Biochemist: A tryptophan juts from a strand of our target, the exodeoxyribonuclease VII large subunit from an unclassified Pseudomonas.

The target sequence is: MTAPDPIEQHLTLSAYLTQIQKAIRAAVPDSCWVVAELSDFKRRPNGHCYMDILESREGAEVAKARCTMFANVAGKVLGEWQQATGGLPQAGMNVLLKVRADFSPQ

The starting 78-residue minibinder is: DDFGKYFKPLYKKGQKEITPEQEKAMREFLRKELSKDPDLSEEQIEEIIEVVIRVWKEAVKRGRPSQFVIVWAEDENQ

The two are predicted to dock like this:
């Protein structure tokens, strides 16, 4: 989504949120390796998975995020995970993830 | 694809500290796997390794599962 023409300038909610998404992608465009602890894992009926991750220091949570694993890759990822660990993702596991920052307009 | 790589060191029953051999093996594993990422400099790789080793040592001391899972999930839909 590009900015609207000046003469027709007004922002619908979707246009505004798209501008935010573009700003985030421009500012943090690269994937990044992140060390974190898994705090939750959810497998949805539609095949999407969510991984909540956190960082703790001295028993206190200092950061958290939600990672989305889309259905089209989830089967492969979980299969590799099961082969490597003998199970599915569980809270308390330490992970080293390569993630890309994003923002959803919806 | 080498997605979902995993390092599982052997532990003695009741072990509360990683051994120098375990640490060396983990460092070599991490360096090997992270070097596959062309976006990482050697300095960045070493920084990541130090963080992982620190977290690993703390987990072992607490008796928690001493497993690390490396996930290179390039989600083409994101």
């Amino acid at each position: 989504m590009t900015a609207p023409d000046p003469i027709e300038q007004h922002l619908t909610l979707s246009a505004y949120l798209t501008q935010i998404q573009k700003a985030i992608r421009a500012a943090v465009p690269d994937s990044c390796w992140v060390v974190a602890e898994l705090s939750d894992f959810k497998r949805r009926p539609n095949g999407h998975c969510y991984m909540d991750i956190l960082e703790s220091r001295e028993g206190a949570e200092v950061a958290k995020a939600r990672c989305t694993m889309f259905a089209n890759v989830a089967g492969k990822v979980l299969g590799e995970w099961q082969q490597a660990t003998g199970g599915l993702p569980q809270a308390g596991m330490n992970v080293l993830l390569k993630v890309r920052a994003d923002f959803s307009p919806q | 694809d080498d997605f979902g790589k995993y390092f599982k060191p052997l532990y003695k029953k009741g072990q509360k500290e990683i051994t120098p051999e375990q640490e060396k093996a983990m460092r070599e594993f991490l360096r090997k796997e992270l070097s596959k990422d062309p976006d990482l400099s050697e300095e960045q790789i070493e920084e990541i390794i130090e963080v992982v080793i620190r977290v690993w040592k703390e987990a072992v001391k607490r008796g928690r599962p001493s497993q690390f899972v490396i996930v290179w999930a390039e989600d083409e839909n994101q």

How does the binder meet that tryptophan?

Structural biologist: It surrounds target W33 with L34, L40, I48, I70 and W72, while its second strand pairs with the target backbone at N94, L96 and K98. All these structures are computed models, and the binding outcomes are predictions drawn from them, not measurements.

Biochemist: Do the mutations R64H and N77L make the modelled binder stickier?

Structural biologist: No, it is predicted to be about equally sticky. Binder loop position 64 has no steady contact either way. L77 trades a hydrogen bond to target N72 for contact with A65 and a backbone bond to D102, perhaps an even exchange. We keep the starting design.

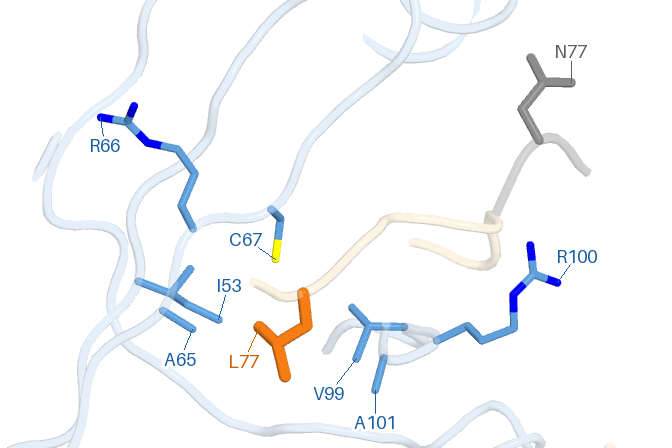
N77L near target A65 and V99, with the old side chain gray, the new one orange and target residues blue. In every panel, a dashed line is a polar contact in that particular model; the text counts only contacts that most of the models share.

Biochemist: Do L40F and F68H compromise recognition of the target?

Structural biologist: Yes, predicted recognition suffers badly. Originally, binder L40 rests against target W33, and F68 against target N94. The mutant cannot be placed reliably, so contacts cannot tell us which mutation is responsible.

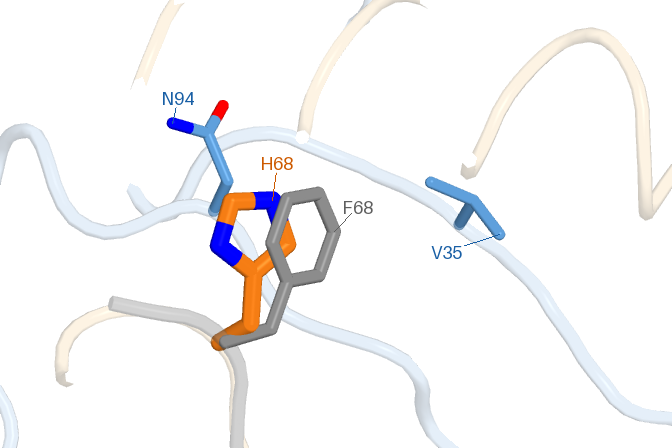
F68H beside target V35 and N94.

Biochemist: Should the L40S, I70V mutant bind worse than the best design so far?

Structural biologist: No, it should bind about the same, so we leave it. Serine in the binder's loop only grazes target W33, while V70 on the second strand still meets W33 and L96. Some trimming here seems tolerable.

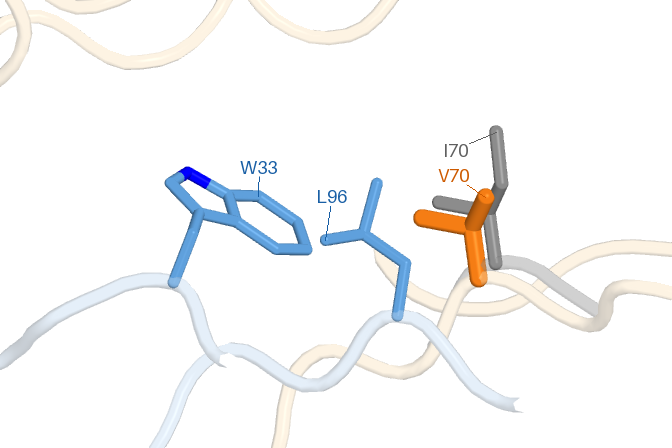
I70V beside target W33 and L96.

Biochemist: Do V51A and F68W make the modelled binder stickier?

Structural biologist: Yes, it is predicted to be stickier, and both carry forward. A51 on the binder's second helix nearly lets go of target V35, but neighbouring V52 takes up that contact. W68 reaches target V35 and V95 as well as N94. The larger ring plausibly buries more surface, though neither mutation is tested alone.

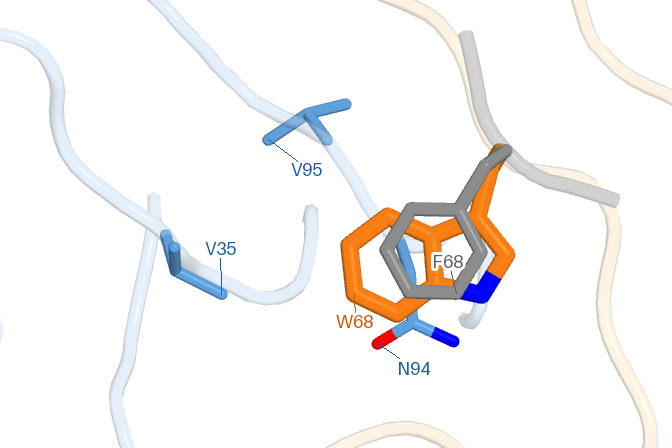
F68W with target V35, N94 and V95.

Biochemist: Does A59R compromise recognition?

Structural biologist: No, predicted recognition improves, and R59 stays. Alanine on the second helix scarcely reaches target N94. Arginine forms a salt bridge with target E37 and hydrogen bonds to N94 and the G92 backbone, so its length and charge seem to suit this polar patch. Elsewhere, binder E58 gains a bond to the backbone of target E58, while binder D75 loses a salt bridge to target R100.

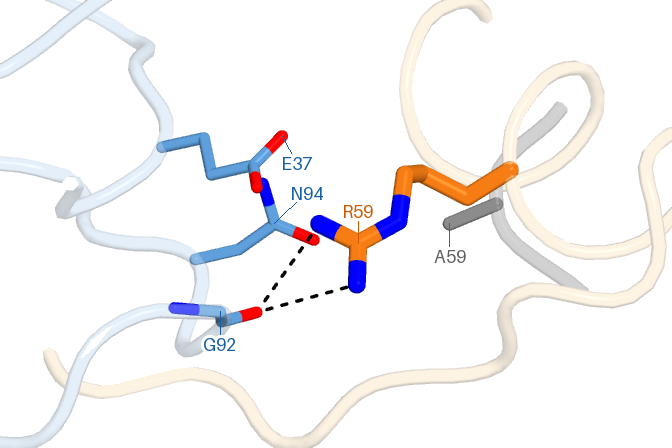
A59R with target E37, G92 and N94.

Biochemist: Should the F3L, W72R mutant bind worse than the best design so far?

Structural biologist: Yes, it should bind worse. Binder F3, in the N-terminal loop, lies against E80 and A84 on a target helix, whereas leucine finds no lasting contact. R72 retains target W33 but puts a positive charge near K98, which the tryptophan touched. Either mutation could be costly.

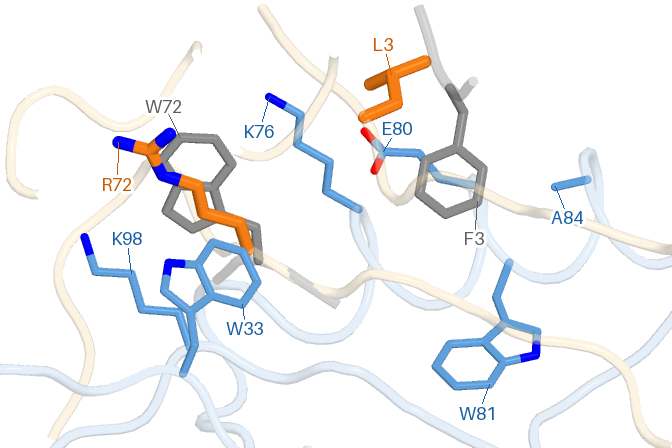
W72R and F3L with target W33, K98, E80 and A84.

Biochemist: Does pairing F3L with V52T make the modelled binder stickier?

Structural biologist: No, it is predicted to be far less sticky. Position 3 again loses the target helix, and T52 only brushes target V35 and L96, which valine covered. Threonine's hydroxyl probably suits that greasy surface poorly. Binder L34 also loses target L96, and binder S66 its bond to N94.

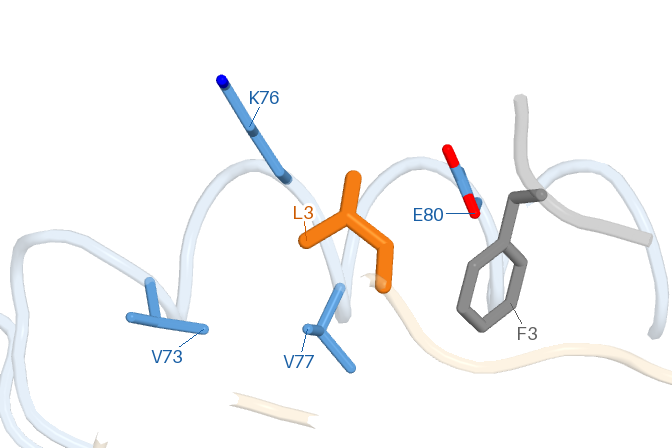
F3L near target K76, V77 and E80.

Biochemist: Does R59H compromise recognition?

Structural biologist: Yes, predicted recognition is compromised. Histidine keeps the hydrogen bond to target N94 but loses E37 and G92, and binder E58 loses its bond too. Shorter and mostly neutral, histidine apparently cannot span the patch as arginine does.

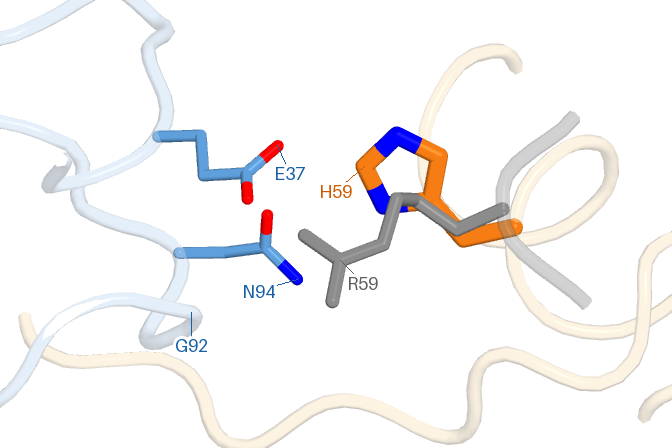
R59H with target E37, G92 and N94.

Biochemist: Should we expect weaker binding from Q67N with V69I?

Structural biologist: Yes, weaker binding is expected. Both second-strand positions keep their backbone bonds, but N67 gives up contact with target M93, and binder S66 switches its hydrogen bond from target N94 to G92. I69 touches target V95 in addition to W81, so an added contact need not mean a net gain.

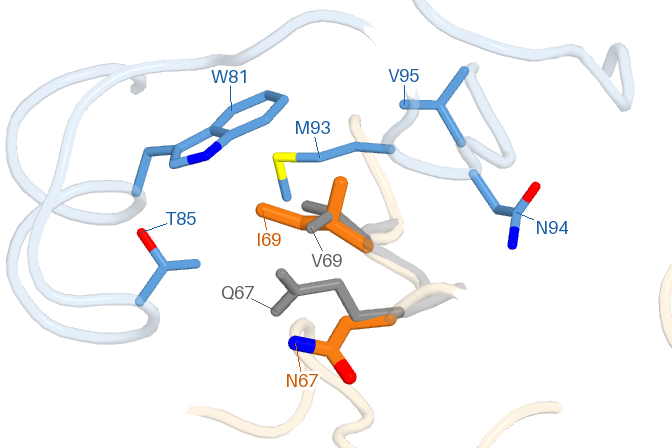
V69I and Q67N with target W81, M93, N94 and V95.

Biochemist: Does F3L alone make the modelled binder stickier?

Structural biologist: No, it is predicted to be less sticky. Contact with target E80 and A84 disappears, as does a salt bridge from binder R64 to target E37. Leucine seems to lack the ring's reach and breadth. This could account for the setback alongside W72R, and suggests that V52T adds a penalty of its own.

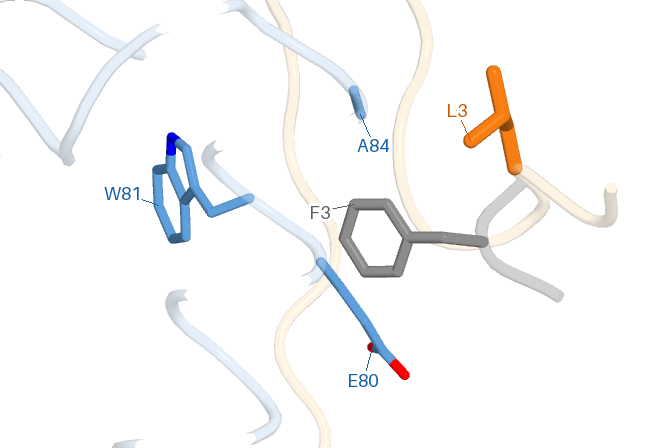
F3L with target E80, W81 and A84.

Biochemist: Do S66G and E76K compromise recognition?

Structural biologist: Yes, it is predicted to suffer. Glycine removes the binder loop's side-chain hydrogen bond to target N94, although binder P65 and Q67 gain backbone bonds there. K76 merely skims target T68 and V73, where glutamate had no steady partner. The missing hydroxyl or a floppier loop may be responsible.

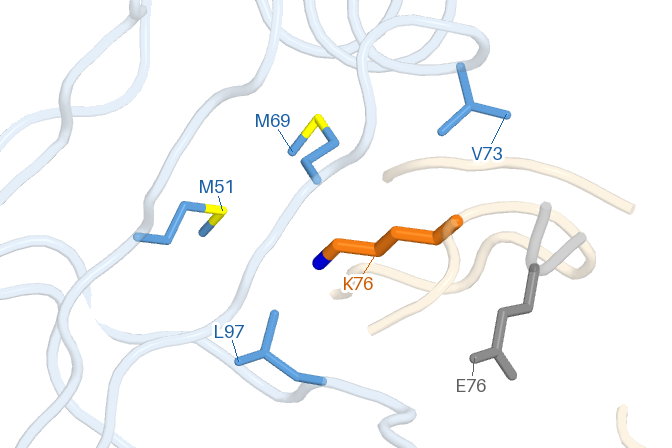
E76K near target M69, V73 and L97.

Biochemist: Should the V69L, V71M mutant bind worse than the best design so far?

Structural biologist: Yes, it should bind worse. Strand pairing survives, but both side chains leave target W81: leucine moves to V77, and methionine reaches M69 and V73, keeping L97 but losing V95. Binder Y6 picks up W81, while binder V52 loses target V35. The compact, strand-favoring valines probably fit better.

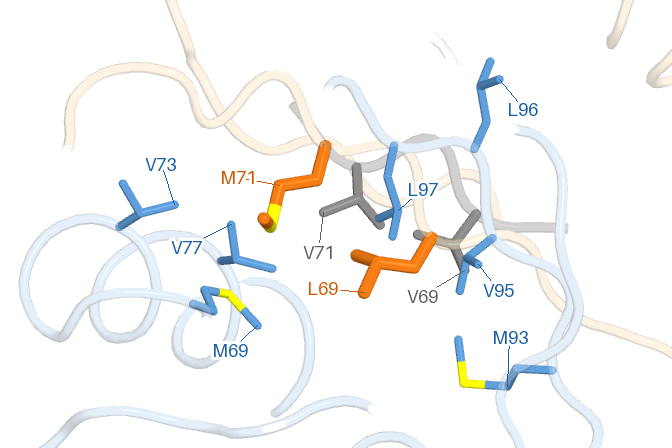
V71M and V69L with target M69, V73, V77 and L97.

Biochemist: Does S66A make the modelled binder stickier?

Structural biologist: No, the prediction is less sticky. Alanine cannot make serine's hydrogen bond and sits only loosely by target G92 and N94. Binder R64 also loses its salt bridge to target E37. Together with the glycine mutant, this suggests that the hydroxyl matters.

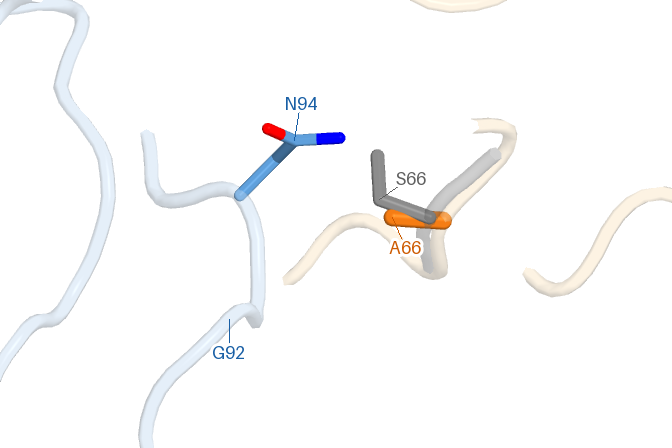
S66A beside target G92 and N94.

Biochemist: Does E58D in the binder compromise recognition?

Structural biologist: No, predicted recognition is essentially unaffected, and we retain glutamate. The shorter aspartate loses the bond to the backbone of target E58 and only grazes that residue and S56. This bond from the second helix apparently contributes little.

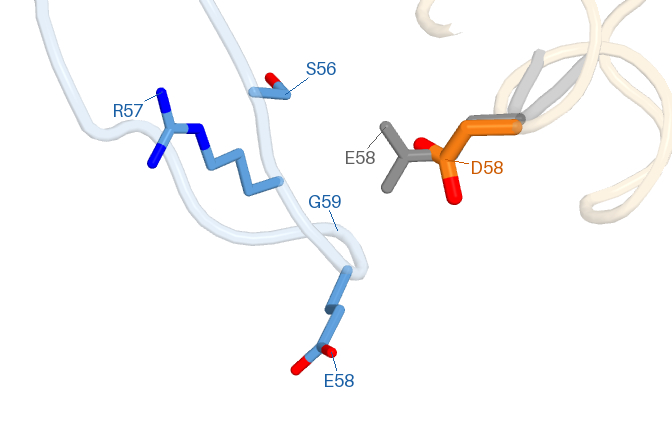
Binder E58D near target S56, R57, E58 and G59.

Biochemist: Should the G4V, W72R mutant bind worse than the best design so far?

Structural biologist: No, it should bind better, and both mutations carry forward. Glycine in the first strand has no steady contact, whereas valine nestles against target V77, E80 and W81, with a backbone hydrogen bond to E80. R72 keeps target W33 but leaves K98. Binder F3, E74 and E76 gain contacts with target K76, R100 and T68, respectively. Filling space beside the target helix is a plausible cause, though G4V is not isolated.

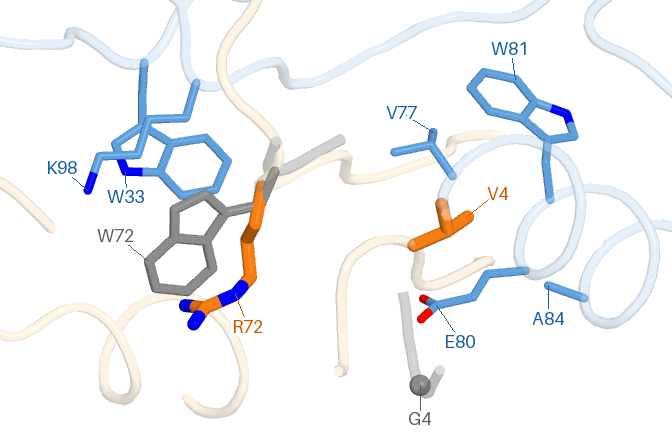
G4V and W72R with target V77, E80, W81, W33 and K98.

Biochemist: Do D2F and V4G make the modelled binder stickier?

Structural biologist: No, it is predicted to be far less sticky. F2 covers target V77 and E80, where aspartate hardly reached E80, but glycine surrenders valine's contacts. Binder F3 also loses target K76, V77 and its backbone bond to E80. A ring at position 2 seems no substitute for valine at 4.

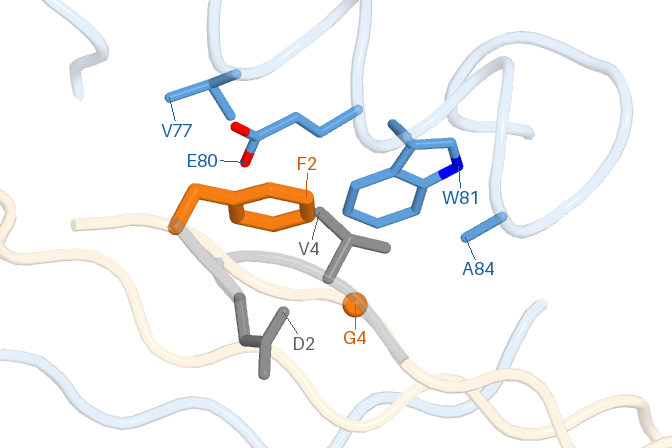
V4G and D2F with target V77, E80, W81 and A84.

Biochemist: Do L34Q and E74Q compromise recognition?

Structural biologist: Yes, predicted recognition is severely compromised. Q34 on the first helix abandons target W33, and the neutral loop residue Q74 loses the salt bridge to target R100 and the hydrogen bond to S31. The binder shifts, bringing its F29 and E33 onto W33 and pulling its F3 off target K76 and E80. Lost hydrophobic contact and lost charge pairing may both contribute.

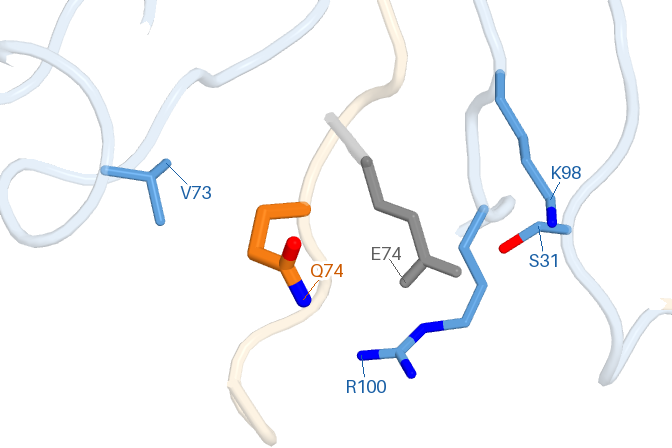
E74Q with target S31, K98 and R100.

Biochemist: Which design comes out best overall?

Structural biologist: The one carrying G4V, V51A, A59R, F68W and W72R. It is predicted to bind far better than the start, with a confidently modelled interface.

Its sequence is: DDFVKYFKPLYKKGQKEITPEQEKAMREFLRKELSKDPDLSEEQIEEIIEAVIRVWKERVKRGRPSQWVIVRAEDENQ

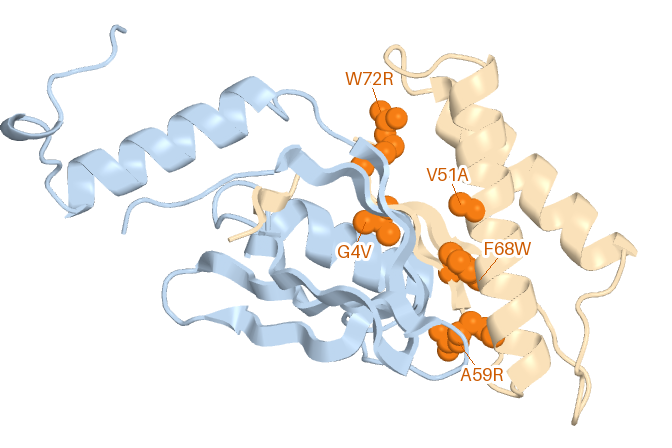
The final complex, with the target pale blue, the binder pale orange and side chains that differ from the start as orange spheres.

Biochemist: What does this target want from a binder?

Structural biologist: The predictions favor a strand paired along target N94 to K98, with compact valines at binder 69 and 71 against target W81. Beside it, they favor aromatic F3 and a small hydrophobic side chain at 4 on the target helix. On the strand's other face, binder L34, I48, V52, W68 and I70 give nonpolar cover to target W33, V35 and L96.

Around that core, the favored polar partners are binder R59 for target E37, G92 and N94, binder S66 for N94, and probably an acid at 74 for target R100. Serine at 40, valine at 70 and aspartate at 58 appear tolerated.

The predictions argue against leucine at binder 3, alanine or histidine at 59, and removing the hydroxyl at 66. Less certainly, because the evidence comes from paired mutations, they disfavor glycine at 4, polar residues at 34 or 52, histidine at 68, and anything bulkier than valine at 69 and 71.